A lone phenylalanine sits on a strand of bacterial ribonuclease HII, in a site otherwise built mostly from helices. This enzyme, which cuts RNA in RNA–DNA hybrids, is the target for a 70-residue minibinder.

Target sequence: MKRRLRKRHKRPCRRRLLLHENRLNRLGYFRIAGVDEAGCGPLAGPVVAAAVILKKRHFKEEINDSKQLSPEKRLRAYREIIKNAVFGVGIVDEKIIDEINIHAATIKAMELALSNLGVLPDYILIDGRVKLKSASPTEAIVMGDSKSLSIAAASIIAKVTRDNLMINYDLAYPRYGFARHKGYATKAHKLALKNHGPSPIHRFSFQPVKDSILY

Starting binder sequence: MPLEVPVKLFKNEDGKIVEAELKIRKSDSDSKLFDVPVFQQSIDEDGNSTVQFVFVFDKKIQTLTLTFKN

Computed backbone of the complex, before any changes:
């Protein structure tokens, strides 16, 4: 505990978030893709992954772990990233999540995101401990969205994309509160499941959804 | 019956499309605007630009593809 107190208030600066990219540049890698996902935990909706190759190193908007940004700051960062990056998005829906599990679905979403880049990266940085099959070298970085600008940018693209889909789903299925909780297992979401049963976009393999079906 | 979806496109400084607003009609008297981020952009062998948007319509994730001829 005490060892981490010295870093609790420290914000990553853009130069520290470029340490991995700079290291890889010195090794001869320049088309570096950052990869991250959104939506592993929710009871409903897809998992979304993004792959991002940044075209510039300096951004006006704060680019950080997507969960640390307000929705308004996140959207501004999103808009600057897509103006200054090559990116791809992979979307794997709840039906496939139920068929192959969330871990495999996340890998599939990441593979789709990489294939949708339209450019072959020469190195891939992946958030967490995920291993992907790729012709390009890959490197997993635990908490990579706080350590790599490329991964942080991918986290923002994935989050904005998924949140928008869940807001759209709230129009189709208005009884669950998807616009607010984005499918996460809040008290309000669990109550809606009890009162209305699961929607077609619920992940039926997830335990709270299974429990709601018993009626 | 064909669905008409008016689209307003937003470009960045380089002229690349980065976002769309989709006007989806719920009824004859009601329509809603949906901000839809770009899902993918590409340029084909002939120089034509393709942009894709992803959104939910008719209870499904849909892809709108727009191609702009050179």
């Amino acid at each position: 505990m005490k060892r981490r107190l010295r870093k609790r208030h420290k914000r990553p600066c853009r130069r520290r978030l470029l340490l991995h990219e700079n290291r890889l540049n010195r090794l001869g890698y320049f088309r570096i893709a950052g990869v991250d996902e959104a939506g592993c935990g929710p009871l409903a909706g897809p998992v979304v992954a993004a792959a991002v190759i940044l075209k510039k190193r300096h951004f006006k908007e704060e680019i950080n772990d997507s969960k640390q940004l307000s929705p308004e700051k996140r959207l501004r960062a999103y808009r600057e990233i897509i103006k200054n990056a090559v990116f791809g998005v992979g979307i794997v829906d709840e039906k496939i999540i139920d068929e192959i599990n969330i871990h495999a679905a996340t890998i599939k979403a990441m593979e789709l995101a990489l294939s949708n880049l339209g450019v072959l990266p020469d190195y891939i940085l992946i958030d967490g401990r995920v291993k992907l099959k790729s012709a390009s070298p890959t490197e997993a970085i635990v908490m990579g969205d706080s350590k790599s600008l490329s991964i942080a940018a991918a986290s923002i693209i994935a989050k904005v994309t998924r949140d928008n889909l869940m807001i759209n789903y709230d129009l189709a299925y208005p009884r669950y509160g998807f616009a607010r909780h984005k499918g996460y297992a809040t008290k309000a979401h669990k109550l809606a499941l009890k009162n209305h049963g699961p929607s077609p976009i619920h992940r039926f393999s997830f335990q709270p959804v299974k429990d709601s079906i018993l009626y | 019956m064909p669905l008409e979806v008016p689209v307003k496109l937003f470009k960045n400084e380089d002229g690349k499309i980065v976002e769309a607003e989709l006007k989806i009609r719920k009824s004859d008297s009601d329509s809603k605007l949906f901000d839809v981020p770009v899902f993918q952009q590409s340029i084909d062998e002939d120089g034509n630009s393709t942009v894709q948007f992803v959104f939910v319509f008719d209870k499904k994730i849909q892809t709108l593809t727009l191609t702009f001829k050179n």

Every structure and binding effect described here comes from computation, with nothing measured in a lab.

The phenylalanine is the target's Phe87, and with Val89 and Ile91 it forms a hydrophobic strip. Helices contribute Tyr78, Arg79, Ile82, Asn116 and a stretch including Asn164, Asn168 and Tyr169. The binder meets this surface with strands and loops. Each step makes one or more swaps in the best design so far and is compared with it.

Q: The binder's Ile61, on its sixth strand, rests against the target's Pro46 and Tyr169. What does I61F do?

A: Predicted affinity is about the same, so Ile61 stays. The phenylalanine keeps Tyr169 and trades Pro46 for the target's Ile91 and Leu165, while the binder's Val56 loses a backbone hydrogen bond to the target's Asn168. The gains and losses may simply cancel.

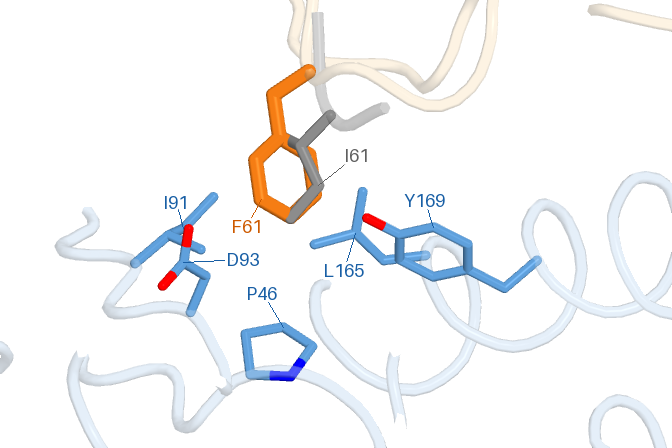
I61F, with the old side chain gray, the new one orange, and target residues including Pro46, Ile91, Leu165 and Tyr169 blue. Only one of the repeated predictions is pictured each time, with dashes for its possible hydrogen bonds; the description keeps to bonds found in a majority of the models.

Q: Val56, on the binder's fifth strand, makes that backbone bond and nestles against the target's Asn168 and Tyr169. How does V56D fare?

A: It comes out far behind in the prediction and is dropped. The binder can no longer be placed reliably, probably because burying a charged carboxylate in this partly hydrophobic spot is costly.

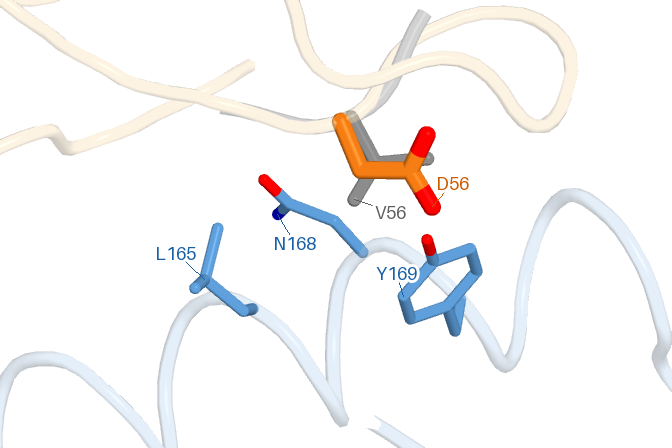
V56D laid onto the earlier design's pose, beside the target's Leu165, Asn168 and Tyr169.

Q: Next door, the binder's Phe55 only grazes the target's Leu165 and Asn168. What happens with F55N?

A: The swap is expected to hurt, and Phe55 remains. The variant has no dependable binding position. Such light contacts hardly explain the loss, though the ring may support the binder's own fold.

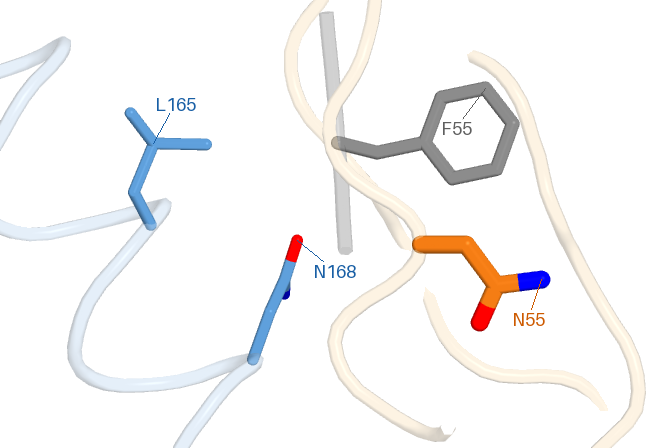
F55N laid onto the earlier design's pose, near the target's Leu165 and Asn168.

Q: Asn12, in a binder loop, touches the target's Lys83. What comes of N12A?

A: The prediction hardly moves, and the swap is not kept. Alanine makes no lasting target contact, and the binder's Val38 slips off the target's Phe87. The touch on Lys83 seems to contribute little.

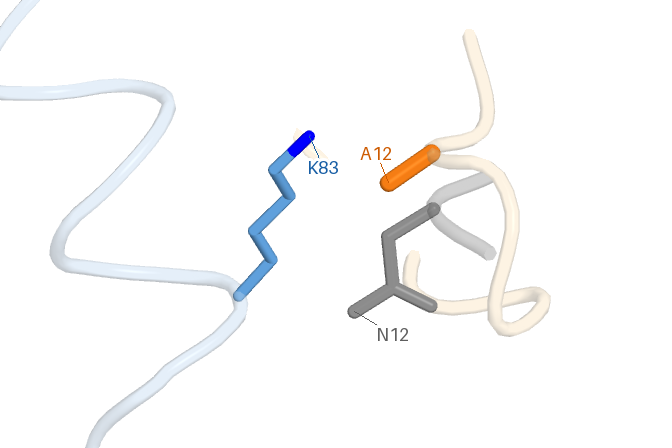
N12A and the target's Lys83.

Q: Val18, on the binder's second strand, leans on the target's Ile82. How does V18M compare?

A: The two designs are roughly level in the prediction, so valine stays. Methionine reaches the target's Arg79 and Lys83 as well as Ile82, but the binder's Val38 again loses Phe87. A wider reach in one place need not improve the whole interface.

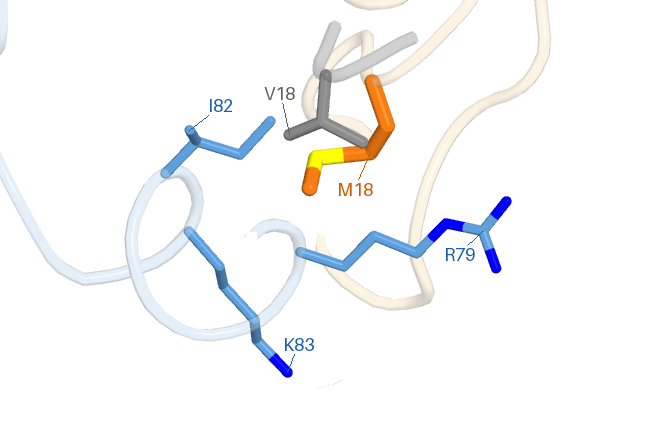
V18M with the target's Arg79, Ile82 and Lys83.

Q: Gln40, on the binder's fourth strand, lies against the target's Asn116 and hydrogen-bonds to its backbone. What is the effect of Q40E?

A: Predicted affinity is lower, and Gln40 is retained. The binder's placement becomes uncertain. Glutamate has nearly the same shape but lacks the amide's hydrogen-bond donor, so it may leave a negative charge facing a backbone carbonyl.

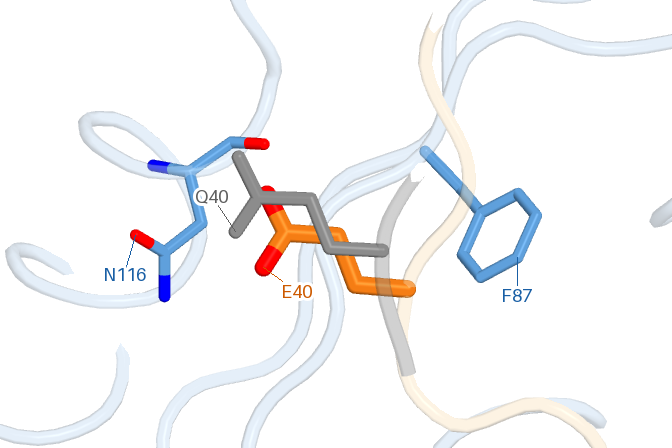
Q40E with the target's Phe87 and Asn116.

Q: Back at the binder's Ile61, against the target's Pro46 and Tyr169, what does I61S bring?

A: It brings a predicted loss and is set aside. No trustworthy bound arrangement emerges. Since phenylalanine is tolerated here and small, polar serine is not, the position appears to need hydrophobic bulk more than one exact shape.

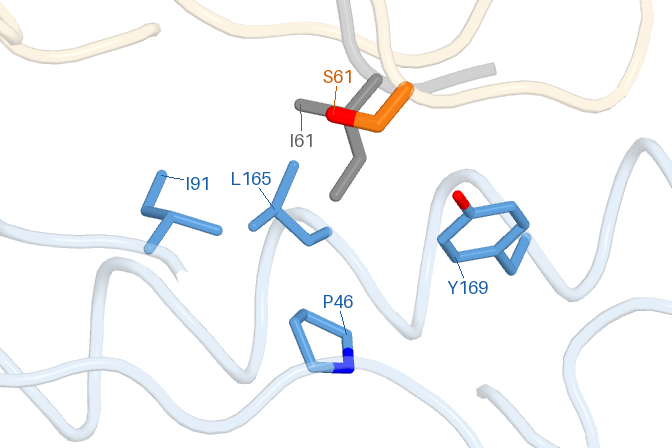
I61S among the target's Pro46, Ile91, Leu165 and Tyr169.

Q: Gln52, on the binder's fifth strand, has no consistent contact with the target. What follows from Q52R?

A: Predicted affinity is higher, and this becomes the best design so far. Arginine has no consistent target contact at this stage either, and the binder's Phe39 loses touch with the target's Ile91. The contacts do not explain the gain.

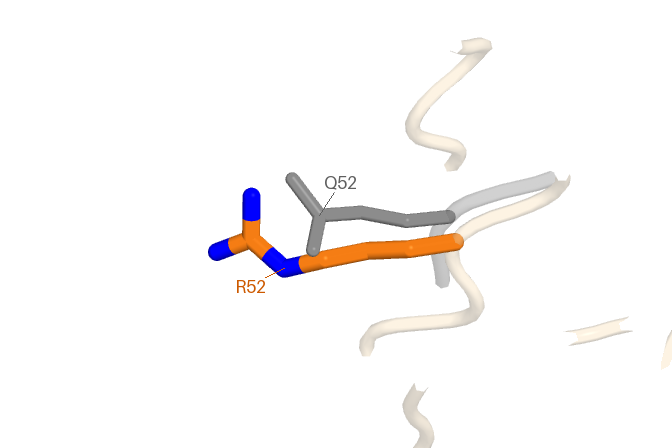
Q52R, with no target residue close enough to be drawn.

Q: The binder's Phe34, on the third strand, now has no stable target contact, while Phe39, on the fourth, sits against the target's Val89 and shares a backbone-to-backbone hydrogen bond with it. How does F34L+F39M turn out?

A: The pair comes out ahead in the prediction, and both swaps carry forward with Q52R. Leu34 settles against the target's Asn164 and Ile167, and Met39 preserves both interactions with Val89. Leucine's fit against the helix is a plausible reason, but neither swap is tried alone, so the credit cannot be assigned.

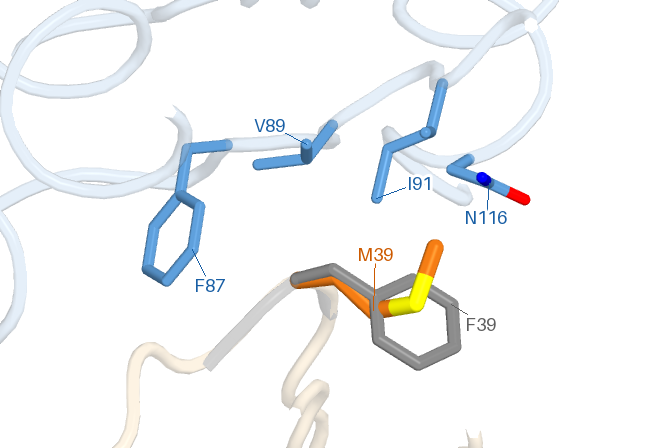
F39M with the target's Phe87, Val89, Ile91 and Asn116.

Q: Asp35, on the binder's third strand, forms a salt bridge with the target's Arg79 and a backbone hydrogen bond to its Asn164. What does D35N change?

A: The result is a large predicted loss, so Asp35 stays. Asparagine only brushes Asn164, the binder's Leu34 loses its helix contacts, and its Gln41 loses a hydrogen bond to the target's Ile82. The binder's Glu19 pairs with Arg79 instead, without making up the difference. A negative charge at position 35 seems to anchor this whole region.

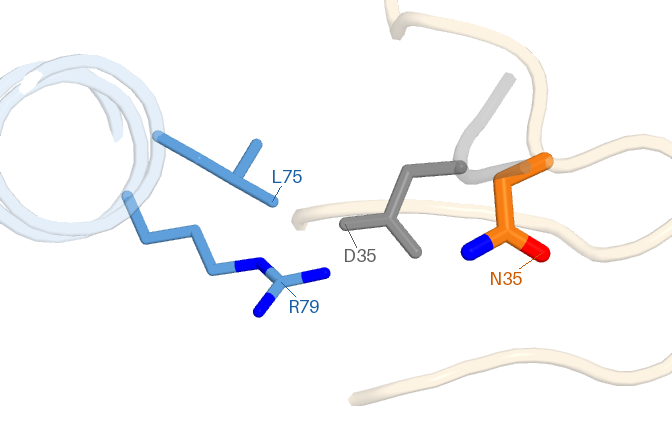
D35N with the target's Leu75 and Arg79.

Q: Asp28, in a binder loop, makes glancing contact with the target's Leu171. Where does D28P land?

A: Predicted affinity is essentially unchanged, and the swap is left behind. Proline holds no regular target contact, while the binder's Glu19 picks up the target's Lys83. This loop position is probably too peripheral to matter much.

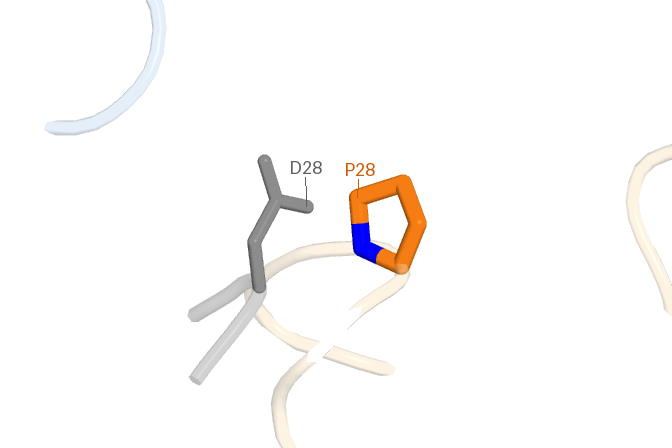
D28P, with the old binder laid onto the new pose and no target residue near enough to draw.

Q: The binder's loop residue Pro37 rests on the target's Thr161 and Asn164, and Val56 now touches the target's Leu165, Asn168 and Tyr169, keeping its backbone bond. What about P37H+V56Y?

A: Together they are expected to hurt badly, and neither is kept. The model finds no convincing way to seat the binder. Both swaps put aromatic rings where compact residues meet a helix, so crowding is likely, though either or both could be responsible.

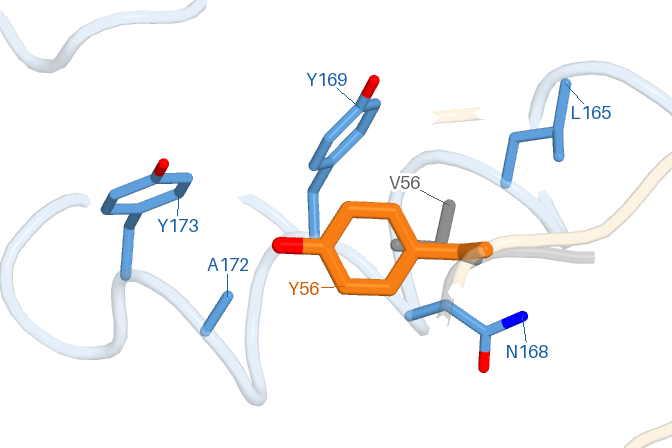
V56Y with the target's Leu165, Asn168, Tyr169, Ala172 and Tyr173.

Q: Gln41, on the binder's fourth strand, hydrogen-bonds to the backbone of the target's Ile82 and lies along Phe87. How does Q41I do?

A: It falls behind in the prediction and is discarded. Isoleucine makes no persistent target contact, and the binder's Leu34 leaves the helix, although its Glu19 and Lys26 pick up the target's Lys83 and Leu171, respectively. A shorter, branched hydrocarbon cannot supply the hydrogen bond, which may account for the loss.

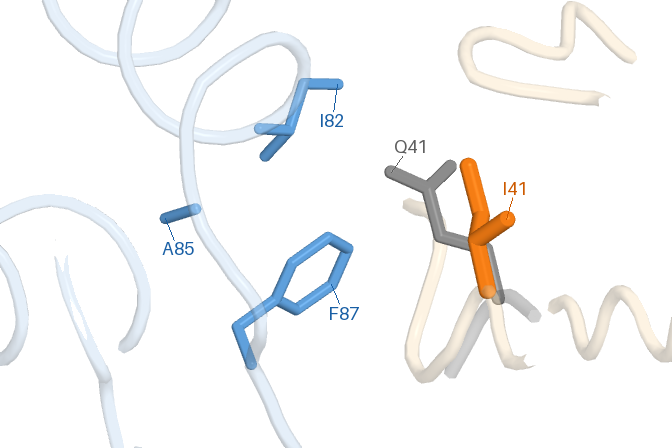
Q41I with the target's Ile82, Ala85 and Phe87.

Q: Starting again from the binder's Gln41, with its hold on the target's Ile82 backbone and Phe87, how does Q41K do?

A: This is a predicted gain, and Lys41 joins the best design so far. Lysine keeps both interactions, as suits a long chain that can lie along a ring and still donate a hydrogen bond. Ile82 is near the end of a helix, where exposed carbonyls may favor a charged donor, though the contacts alone do not distinguish lysine from glutamine.

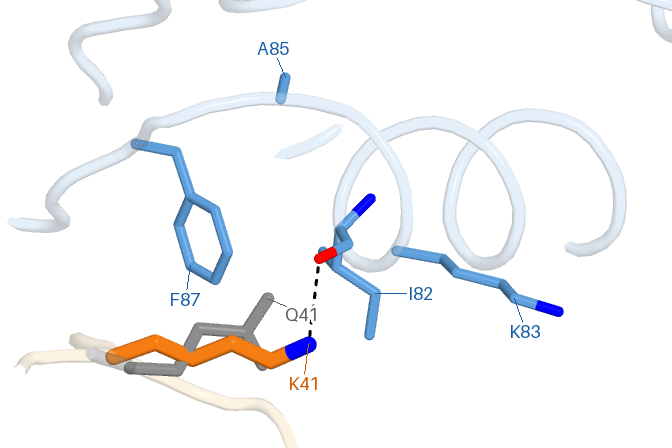
Q41K with the target's Ile82, Lys83, Ala85 and Phe87.

Q: The binder's Pro37 still sits against the target's Thr161 and Asn164. What results from P37R?

A: Predicted affinity is much lower, so proline remains. Arginine contacts the target's Tyr78, Val160 and Asn164, but the binder's Asp35 loses its salt bridge to Arg79 and its Leu34 loses Asn164. The long, charged side chain probably disturbs neighbors that compact, rigid proline holds in position.

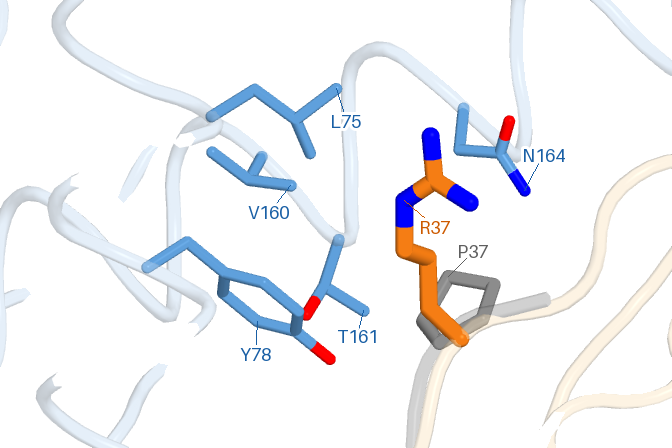
P37R among the target's Leu75, Tyr78, Val160, Thr161 and Asn164.

Q: The binder's Val56 is tucked against the target's Leu165, Asn168 and Tyr169, with its backbone bonded to Asn168. What does V56R do?

A: The variant trails far behind in the prediction, and valine stays. Arginine hydrogen-bonds to the backbone of Asn168 and touches that residue, Tyr169 and the target's Ala172, but the Leu165 contact and the original backbone bond are gone. Taken with aspartate and, less directly, tyrosine, this suggests a spot suited to a small nonpolar side chain.

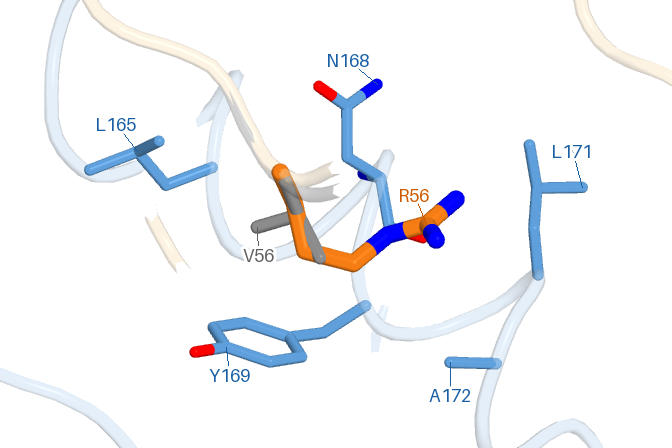
V56R with the target's Leu165, Asn168, Tyr169, Leu171 and Ala172.

The best design overall is F34L+F39M+Q41K+Q52R. Its predicted affinity is far higher than that of the starting binder, and its interface is modelled with confidence.

Final binder sequence: MPLEVPVKLFKNEDGKIVEAELKIRKSDSDSKLLDVPVMQKSIDEDGNSTVRFVFVFDKKIQTLTLTFKN

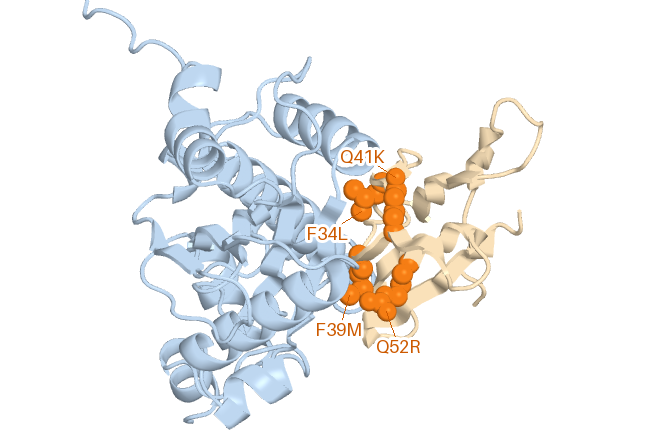
The final complex, with the target pale blue, the binder pale orange and the side chains changed by F34L+F39M+Q41K+Q52R as orange spheres.

Along this target's hydrophobic strip, the predictions favor backbone pairing backed by nonpolar contact. The binder's Met39 pairs with Val89, its Val38 covers Phe87, and its Val54 covers Ile91. Hydrogen-bond donors suit the edges: glutamine over glutamate at binder position 40, facing the target's Asn116, and lysine over glutamine or isoleucine at 41, facing its Ile82. Arginine is favored at 52 and bonds to Asn116 in the final model, although that bond is absent when the swap first appears.

Against the helices, the predictions favor a negative charge at binder position 35 for the target's Arg79, compact proline at 37, small nonpolar valine at 56, and a sizeable hydrophobic residue at 61 beside the target's Tyr169. Leucine at 34 is favored together with methionine at 39, and phenylalanine over asparagine at 55. The swaps tried at 12, 18 and 28 make little difference. The largest predicted losses mark what to avoid: neutralizing the binder's Asp35, or putting bulky or charged side chains at 37 and 56.